The starting design was a 69-residue minibinder against a BTB domain-containing protein from the Meloidogyne incognita group. All structures and effects on binding described here were computed, not measured.

Target sequence: MLEFFYSGTVSDDKMKSHVDDIFAIAHKYQVEMLKCLCERFMSSDINNENMVKYCGIINLYDTPILEKACTDYIRVNGKNFLKSKEWEEIKNNYQSVVPRFLESIVENLDK

Starting binder: SNSREVREERMEELMQMLELLQELYQKLKEEEEEEGSEDKEEDIALIKEAAAFVEEAEEEIFREEENNN

Computed backbone of the complex, before any changes:
């Protein structure tokens, strides 16, 4: 039986992929603490590329931690992110999430 | 604050995640033995694999901490 040896460091990309699977399990079996932990992990690693995936999750599930983090990402990075192809994809595929980001940003302008 | 505080917080979160996955694994294994559900068999395998990856992520953080000390 051939075994593959993994001698390097496990990449952040592998953990990010597996946290999605863990999140799905937590949602299915209603393990709220695990779901929240998954949201915290996703929230610690937000970039233009994974914003598309995270908006898909926000669109399907009740994920207040992840939604707030994505909103904060837009607030901080909006000048560049709102011009990106990823933002166009979000506007086209996850239209219901966009007003929620806008309302949350406006509500926190003075904070 | 600094990378050490971030690594410690992430380690604590991974440890808690592993505990929850192990508890869920045990619960589903007991239910599978009582019910024989094939749906649980796939989820049990996924949970076991997820726990292994969480452990690997913990080891990665631990190795990074040693290198930074």
């Amino acid at each position: 039986m051939l075994e593959f040896f993994y001698s390097g460091t496990v990449s952040d990309d592998k953990m990010k992929s597996h946290v999605d699977d863990i999140f799905a399990i937590a949602h299915k079996y209603q393990v709220e603490m695990l779901k929240c932990l998954c949201e915290r992990f996703m929230s610690s690693d937000i970039n233009n590329e994974n914003m598309v995936k995270y908006c898909g999750i926000i669109n399907l599930y009740d994920t207040p931690i992840l939604e707030k983090a994505c909103t904060d990402y837009i607030r901080v990075n909006g000048k560049n992110f709102l011009k990106s192809k990823e933002w166009e994809e979000i506007k086209n595929n996850y239209q219901s999430v966009v007003p929620r980001f806008l309302e949350s940003i406006v509500e926190n302008l003075d904070k | 604050s600094n990378s050490r505080e971030v690594r410690e917080e992430r380690m604590e979160e991974l440890m808690q995640m592993l505990e929850l996955l192990q508890e869920l694994y045990q619960k589903l294994k007991e239910e599978e033995e009582e019910e024989g559900s094939e749906d649980k068999e796939e989820d049990i395998a996924l949970i076991k694999e997820a726990a292994a990856f969480v452990e690997e992520a913990e080891e990665e953080i631990f190795r990074e901490e040693e290198n930074n000390n």

The binder lay on a largely helical surface, touching it with two helices. On helix 1, binder R10, E13 and L14 gathered around target F41, and E13 formed a salt bridge with target R40. Binder Q16, M17, L20 and L21 covered a hydrophobic patch that included target M33, L34 and L37, while binder L24 and L28 reached target Y29. On helix 2, binder D43 made a salt bridge with target K28 and a hydrogen bond to target Y29. Binder I47, A50, F53 and V54 met target I25, I22, H18 and M15, respectively.

## Mutant 1: L21Y

For the L21Y mutant, binding was expected to be far weaker than the starting design's. The leucine had rested against target L34, whereas the tyrosine mutant could not be placed reliably on the target. A rigid ring with a polar hydroxyl was probably a poor fit for this hydrophobic site.

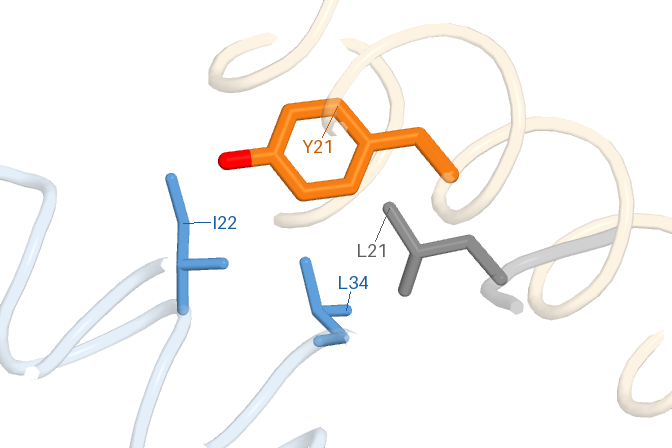
Binder L21Y, with the old side chain in gray, the new one in orange, and target I22 and L34 in blue. In every panel, a dashed line is a polar contact in that particular model; the text follows the consensus of the predictions, so the two can differ.

## Mutant 2: R10M and R63F

Following R10M and R63F, predicted affinity decreased relative to the starting design. Binder R10 had leaned on target F41, but methionine found no lasting partner, and binder M17 also lost target C38. Position 63 made no stable contact with either side chain, so R10M was the likelier cause, although it was not tested alone.

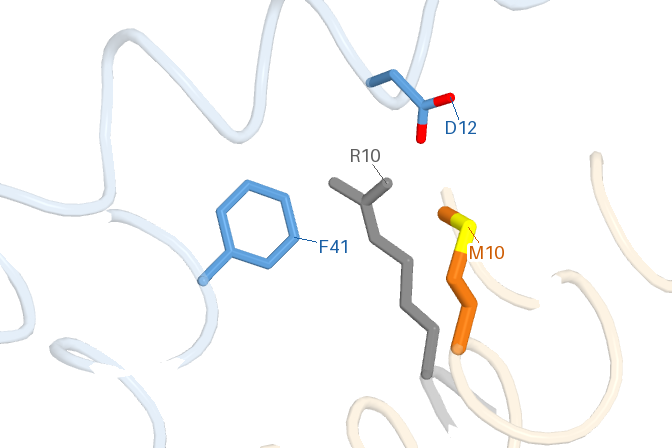
Binder R10M beside target D12 and F41.

## Mutant 3: L46P and E60A

Once L46P and E60A were made, binding was expected to fall below that of the starting design. Proline, like leucine, only grazed target I25. Alanine gave up the glutamate's faint contact with target V10 and S11, while binder F53 gained target K14 and M15. Proline lacks a backbone amide hydrogen and may have disturbed helix 2, but the effects of the two edits could not be separated.

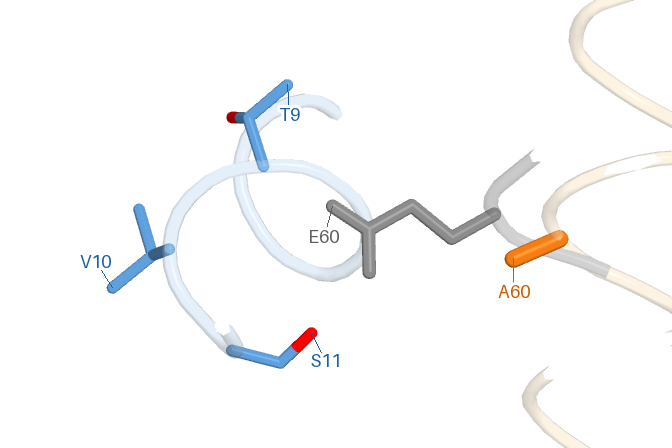
Binder E60A near target T9, V10 and S11.

## Mutant 4: L46M

Introduced into the starting design, L46M produced no net change in predicted binding. The longer methionine lay against target D21 and I25, where leucine had only brushed I25. The added contact brought no evident benefit, and the edit was not kept.

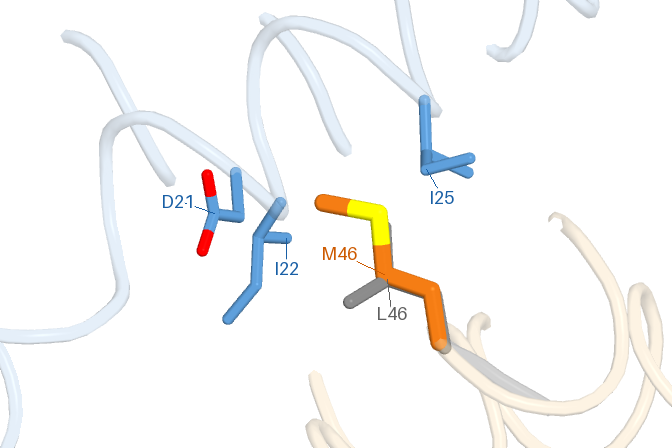
Binder L46M with target D21, I22 and I25, the old binder superimposed on the new pose.

## Mutant 5: L28Y and E49Y

With L28Y and E49Y, the binder's modelled hold on the target loosened sharply compared with the starting design. Binder L28 had sat against target Y29, while binder E49 had no regular partner. The mutant gave no dependable binding arrangement. Crowding at target Y29 was one possible reason, but either edit could have been responsible.

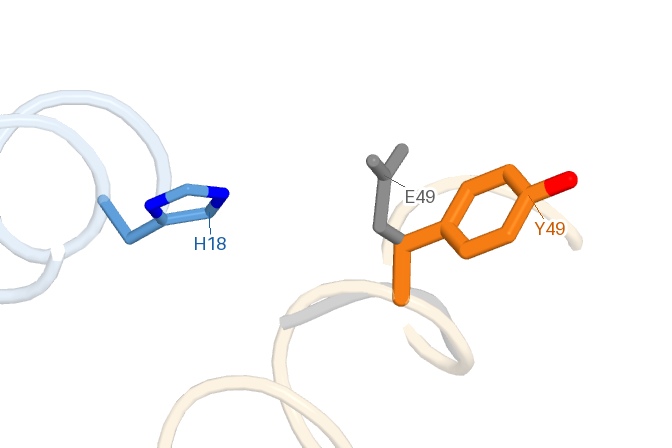
Binder E49Y near target H18, the mutant superimposed on the earlier design's pose.

## Mutant 6: E13I

For the E13I mutant, binding was predicted to be stronger than the starting design's. The glutamate had touched target L37 and F41 while pairing with the charge of target R40. Isoleucine gave up the salt bridge but nestled against all three residues, and binder F53 picked up target K14. A branched hydrocarbon apparently suited this largely nonpolar patch better than a carboxylate did. This mutant became the best design so far, and E13I was carried forward.

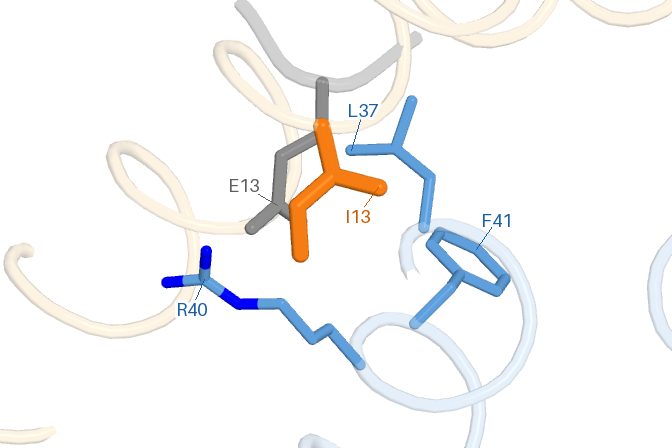
Binder E13I among target L37, R40 and F41.

## Mutant 7: E56D and R63L

Following E56D and R63L, computed affinity stayed near that of the best design so far. The aspartate met target Y6, whereas the glutamate had lacked a consistent contact, and binder position 63 remained outside the interface. The new contact yielded no net gain, and neither edit was retained.

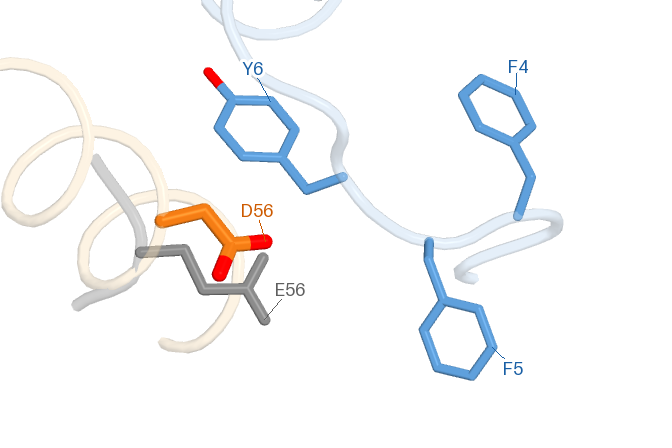
Binder E56D near target F4, F5 and Y6.

## Mutant 8: L46I

Once L46I was made, binding was expected to stay level with the best design so far. In that design, binder L46 touched target D21 and I25. Isoleucine kept only D21, while binder D43 took up contact with target I25. Position 46 seemed tolerant of similarly sized hydrophobic side chains, and the leucine stayed.

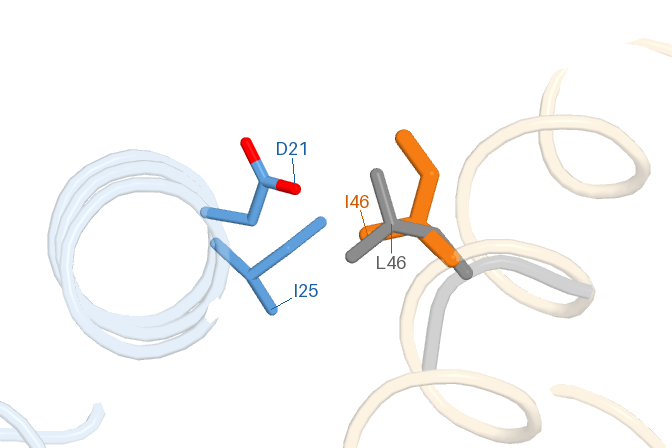
Binder L46I beside target D21 and I25.

## Mutant 9: L21E and V54I

Introduced into the best design so far, L21E and V54I produced a large loss in predicted binding. Before the edits, binder L21 rested on target I22 and binder V54 skimmed the same residue. Afterwards, the binder's position was too uncertain to assign contacts. Burying a charge against a hydrophobic surface is costly, which made L21E the main suspect, although the added bulk of V54I may have contributed.

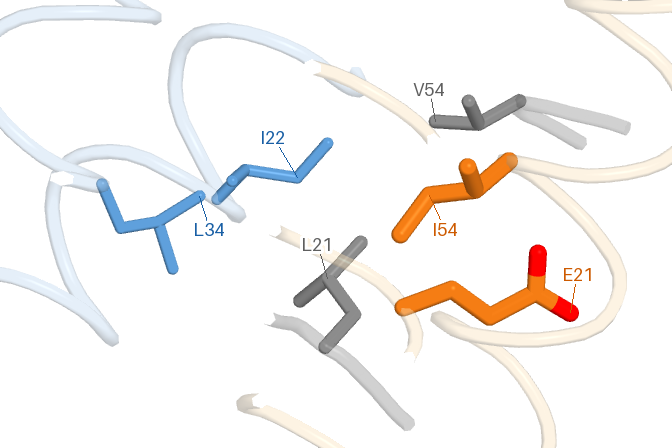
Binder L21E and V54I with target I22 and L34, the mutant superimposed on the earlier design's pose.

## Mutant 10: R10Y and D43E

With R10Y and D43E, the predicted hold on the target became far looser than in the best design so far. Binder R10 had contacted target F41 and hydrogen-bonded to target S44, while binder D43 had made its polar links to target K28 and Y29. No trustworthy pose emerged for the mutant. The edits may have upset polar contacts at both ends of the interface, since tyrosine lacks arginine's flexible, charged arm and glutamate extends one carbon beyond aspartate.

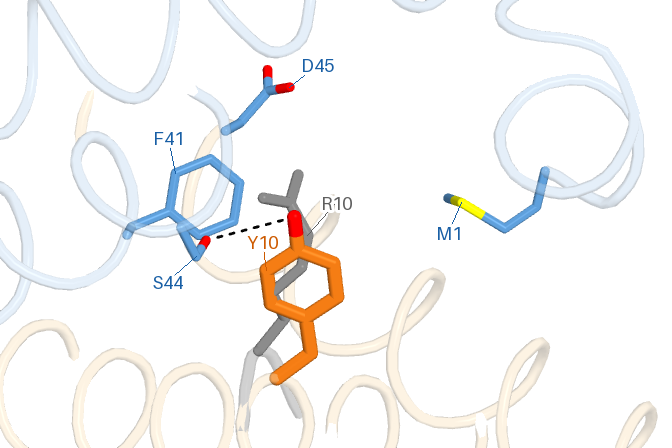
Binder R10Y near target M1, F41, S44 and D45.

## Mutant 11: E49L

For the E49L mutant, binding was expected to be weaker than that of the best design so far. The glutamate had held no steady contact, whereas leucine engaged target K14, H18 and I22 with the binder in a different pose. The new hydrophobic side chain may have drawn the binder into a less favorable arrangement overall.

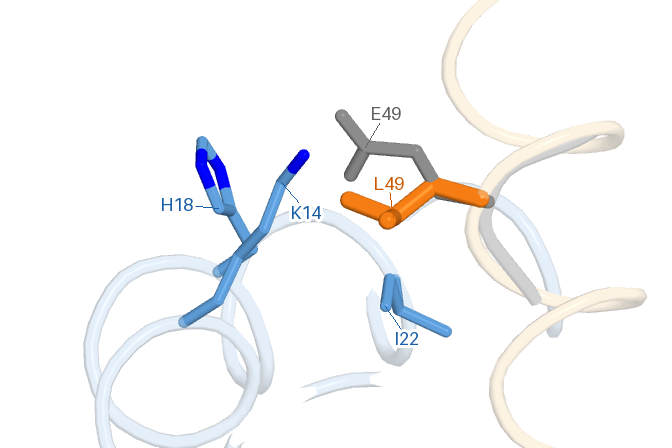
Binder E49L with target K14, H18 and I22, the old binder superimposed on the new pose.

## Mutant 12: R10F

Following R10F, predicted affinity decreased relative to the best design so far. Phenylalanine kept target F41 and reached target F4, but lost the arginine's contact and hydrogen bond with target S44. The pose shifted, and binder D43 gained target I25. Together with the mutants containing R10M and R10Y, this suggested that the site needed arginine's polar tip as well as nonpolar contact.

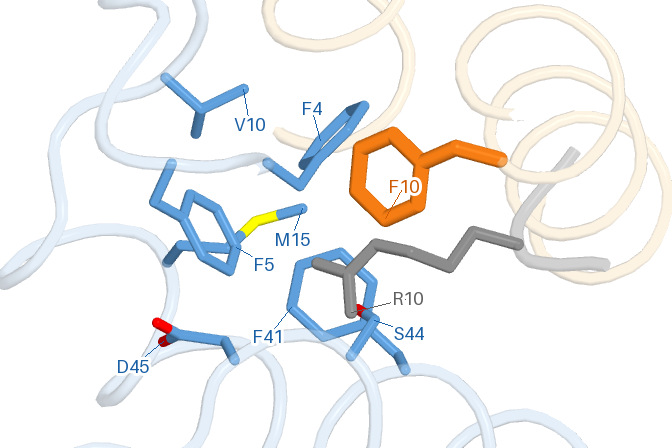
Binder R10F among target residues including F4, F41 and S44.

## Mutant 13: F53M and E56K

Once F53M and E56K were made, binding was expected to remain about level with the best design so far. Methionine preserved the phenylalanine's contacts with target K14 and H18 but lost target L2, and the lysine reached target S11. These changes were either minor or offset each other, and neither was kept.

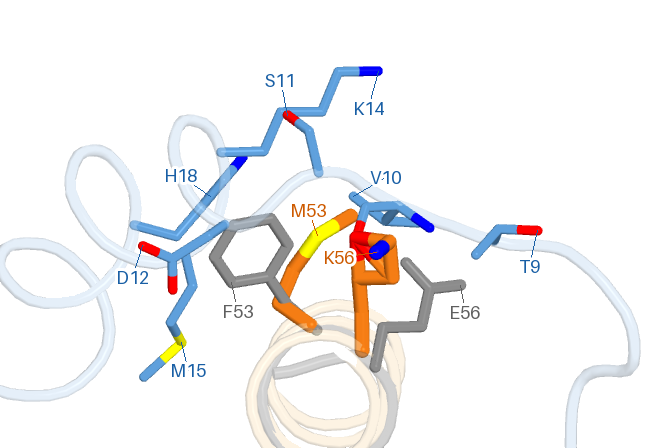
Binder F53M and E56K near target S11, K14 and H18, the old binder superimposed on the new pose.

## Mutant 14: L21M and F53I

Introduced into the best design so far, L21M and F53I produced a gain in predicted binding. Methionine spanned target I22 and L34, where leucine had reached only I22. Isoleucine kept target K14 and H18 and exchanged target L2 for S11 and M15. Binder D43 also gained target I25, and binder E49 formed a hydrogen bond to target H18.

A flexible, uncharged chain plausibly fitted position 21 in a way that tyrosine and glutamate could not, and the smaller side chain at 53 may have let helix 2 settle closer. Neither edit was tested alone, and both were carried forward in the new best design so far.

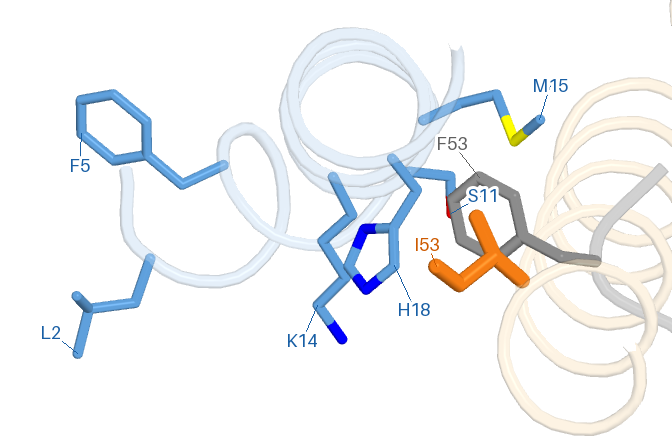
Binder F53I among target residues including S11, K14, M15 and H18.

## Mutant 15: S3E

With S3E, the modelled hold on the target was essentially unchanged from the best design so far. Neither serine nor glutamate engaged the target from this position near the start of helix 1, and the edit was dropped.

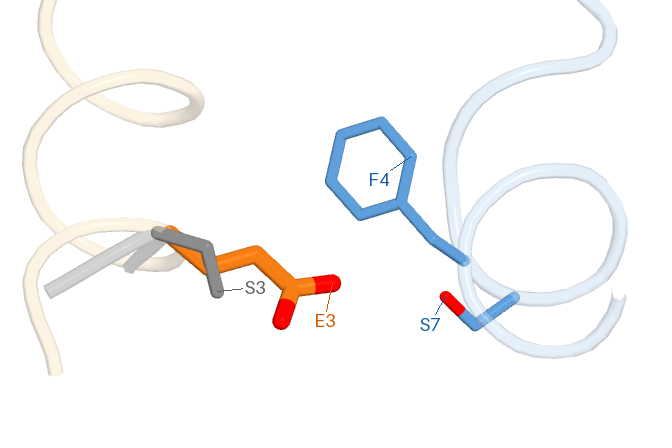
Binder S3E shown with target F4 and S7.

## Mutant 16: A57L

For the A57L mutant, binding was expected to be on par with the best design so far. On helix 2, leucine turned the alanine's glancing contact with target S11 into a fuller one. Extra hydrocarbon against a small polar residue apparently added little, and the alanine stayed.

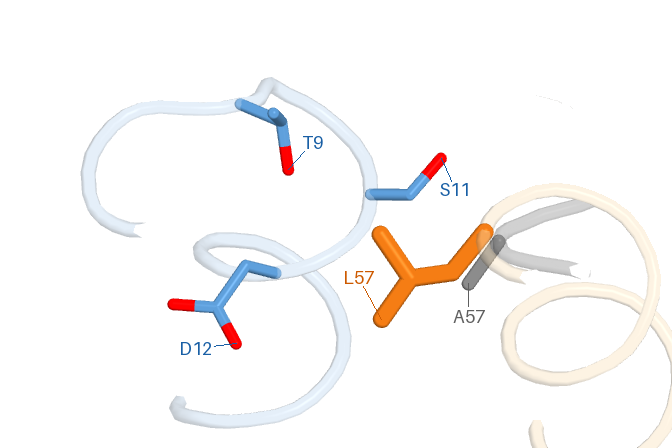
Binder A57L near target T9, S11 and D12.

## The final design

The best design overall was mutant 14, which carried E13I, L21M and F53I. It was predicted to bind far better than the starting design, and its interface was modelled with confidence.

Final binder: SNSREVREERMEILMQMLELMQELYQKLKEEEEEEGSEDKEEDIALIKEAAAIVEEAEEEIFREEENNN

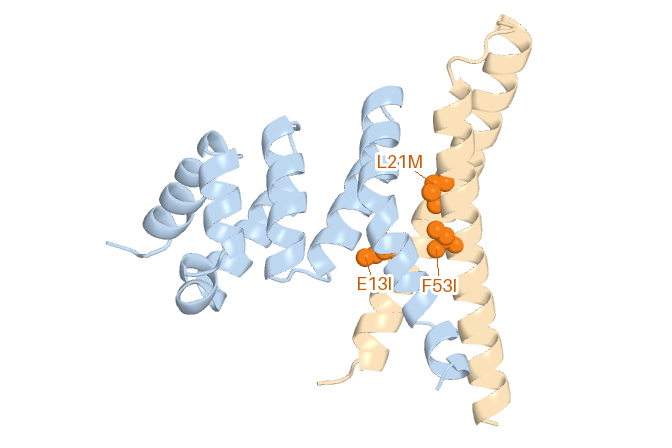
The final complex, with the target in pale blue, the binder in pale orange, and the side chains that differ from the start as orange spheres.

## What the target wanted from a binder

The predictions favored an aliphatic face on helix 1. Binder I13, L14, M17, L20 and M21 covered target M15, I22, M33, L34, L37 and F41, and binder L24 and L28 met target Y29. At position 13, isoleucine was preferred even at the cost of a salt bridge. Flexible methionine at 21 did well together with isoleucine at 53, which joined binder I47 and A50 on the nonpolar face of helix 2.

Around this core, the predictions favored keeping polar side chains. In the final design, binder R10 paired with target D12 and hydrogen-bonded to target S44, despite the nearby positive charge of target K16. Binder D43 engaged target K28 and Y29, and binder E49, E56 and E60 met target H18, K14 and S11, respectively.

The predictions disfavored tyrosine at binder position 21, phenylalanine at 10 and leucine at 49. Evidence from paired edits also argued, less directly, against a charge at 21, proline within helix 2, and larger side chains at 28 or 43. Added contact at positions 46, 56 and 57 brought no computed gain.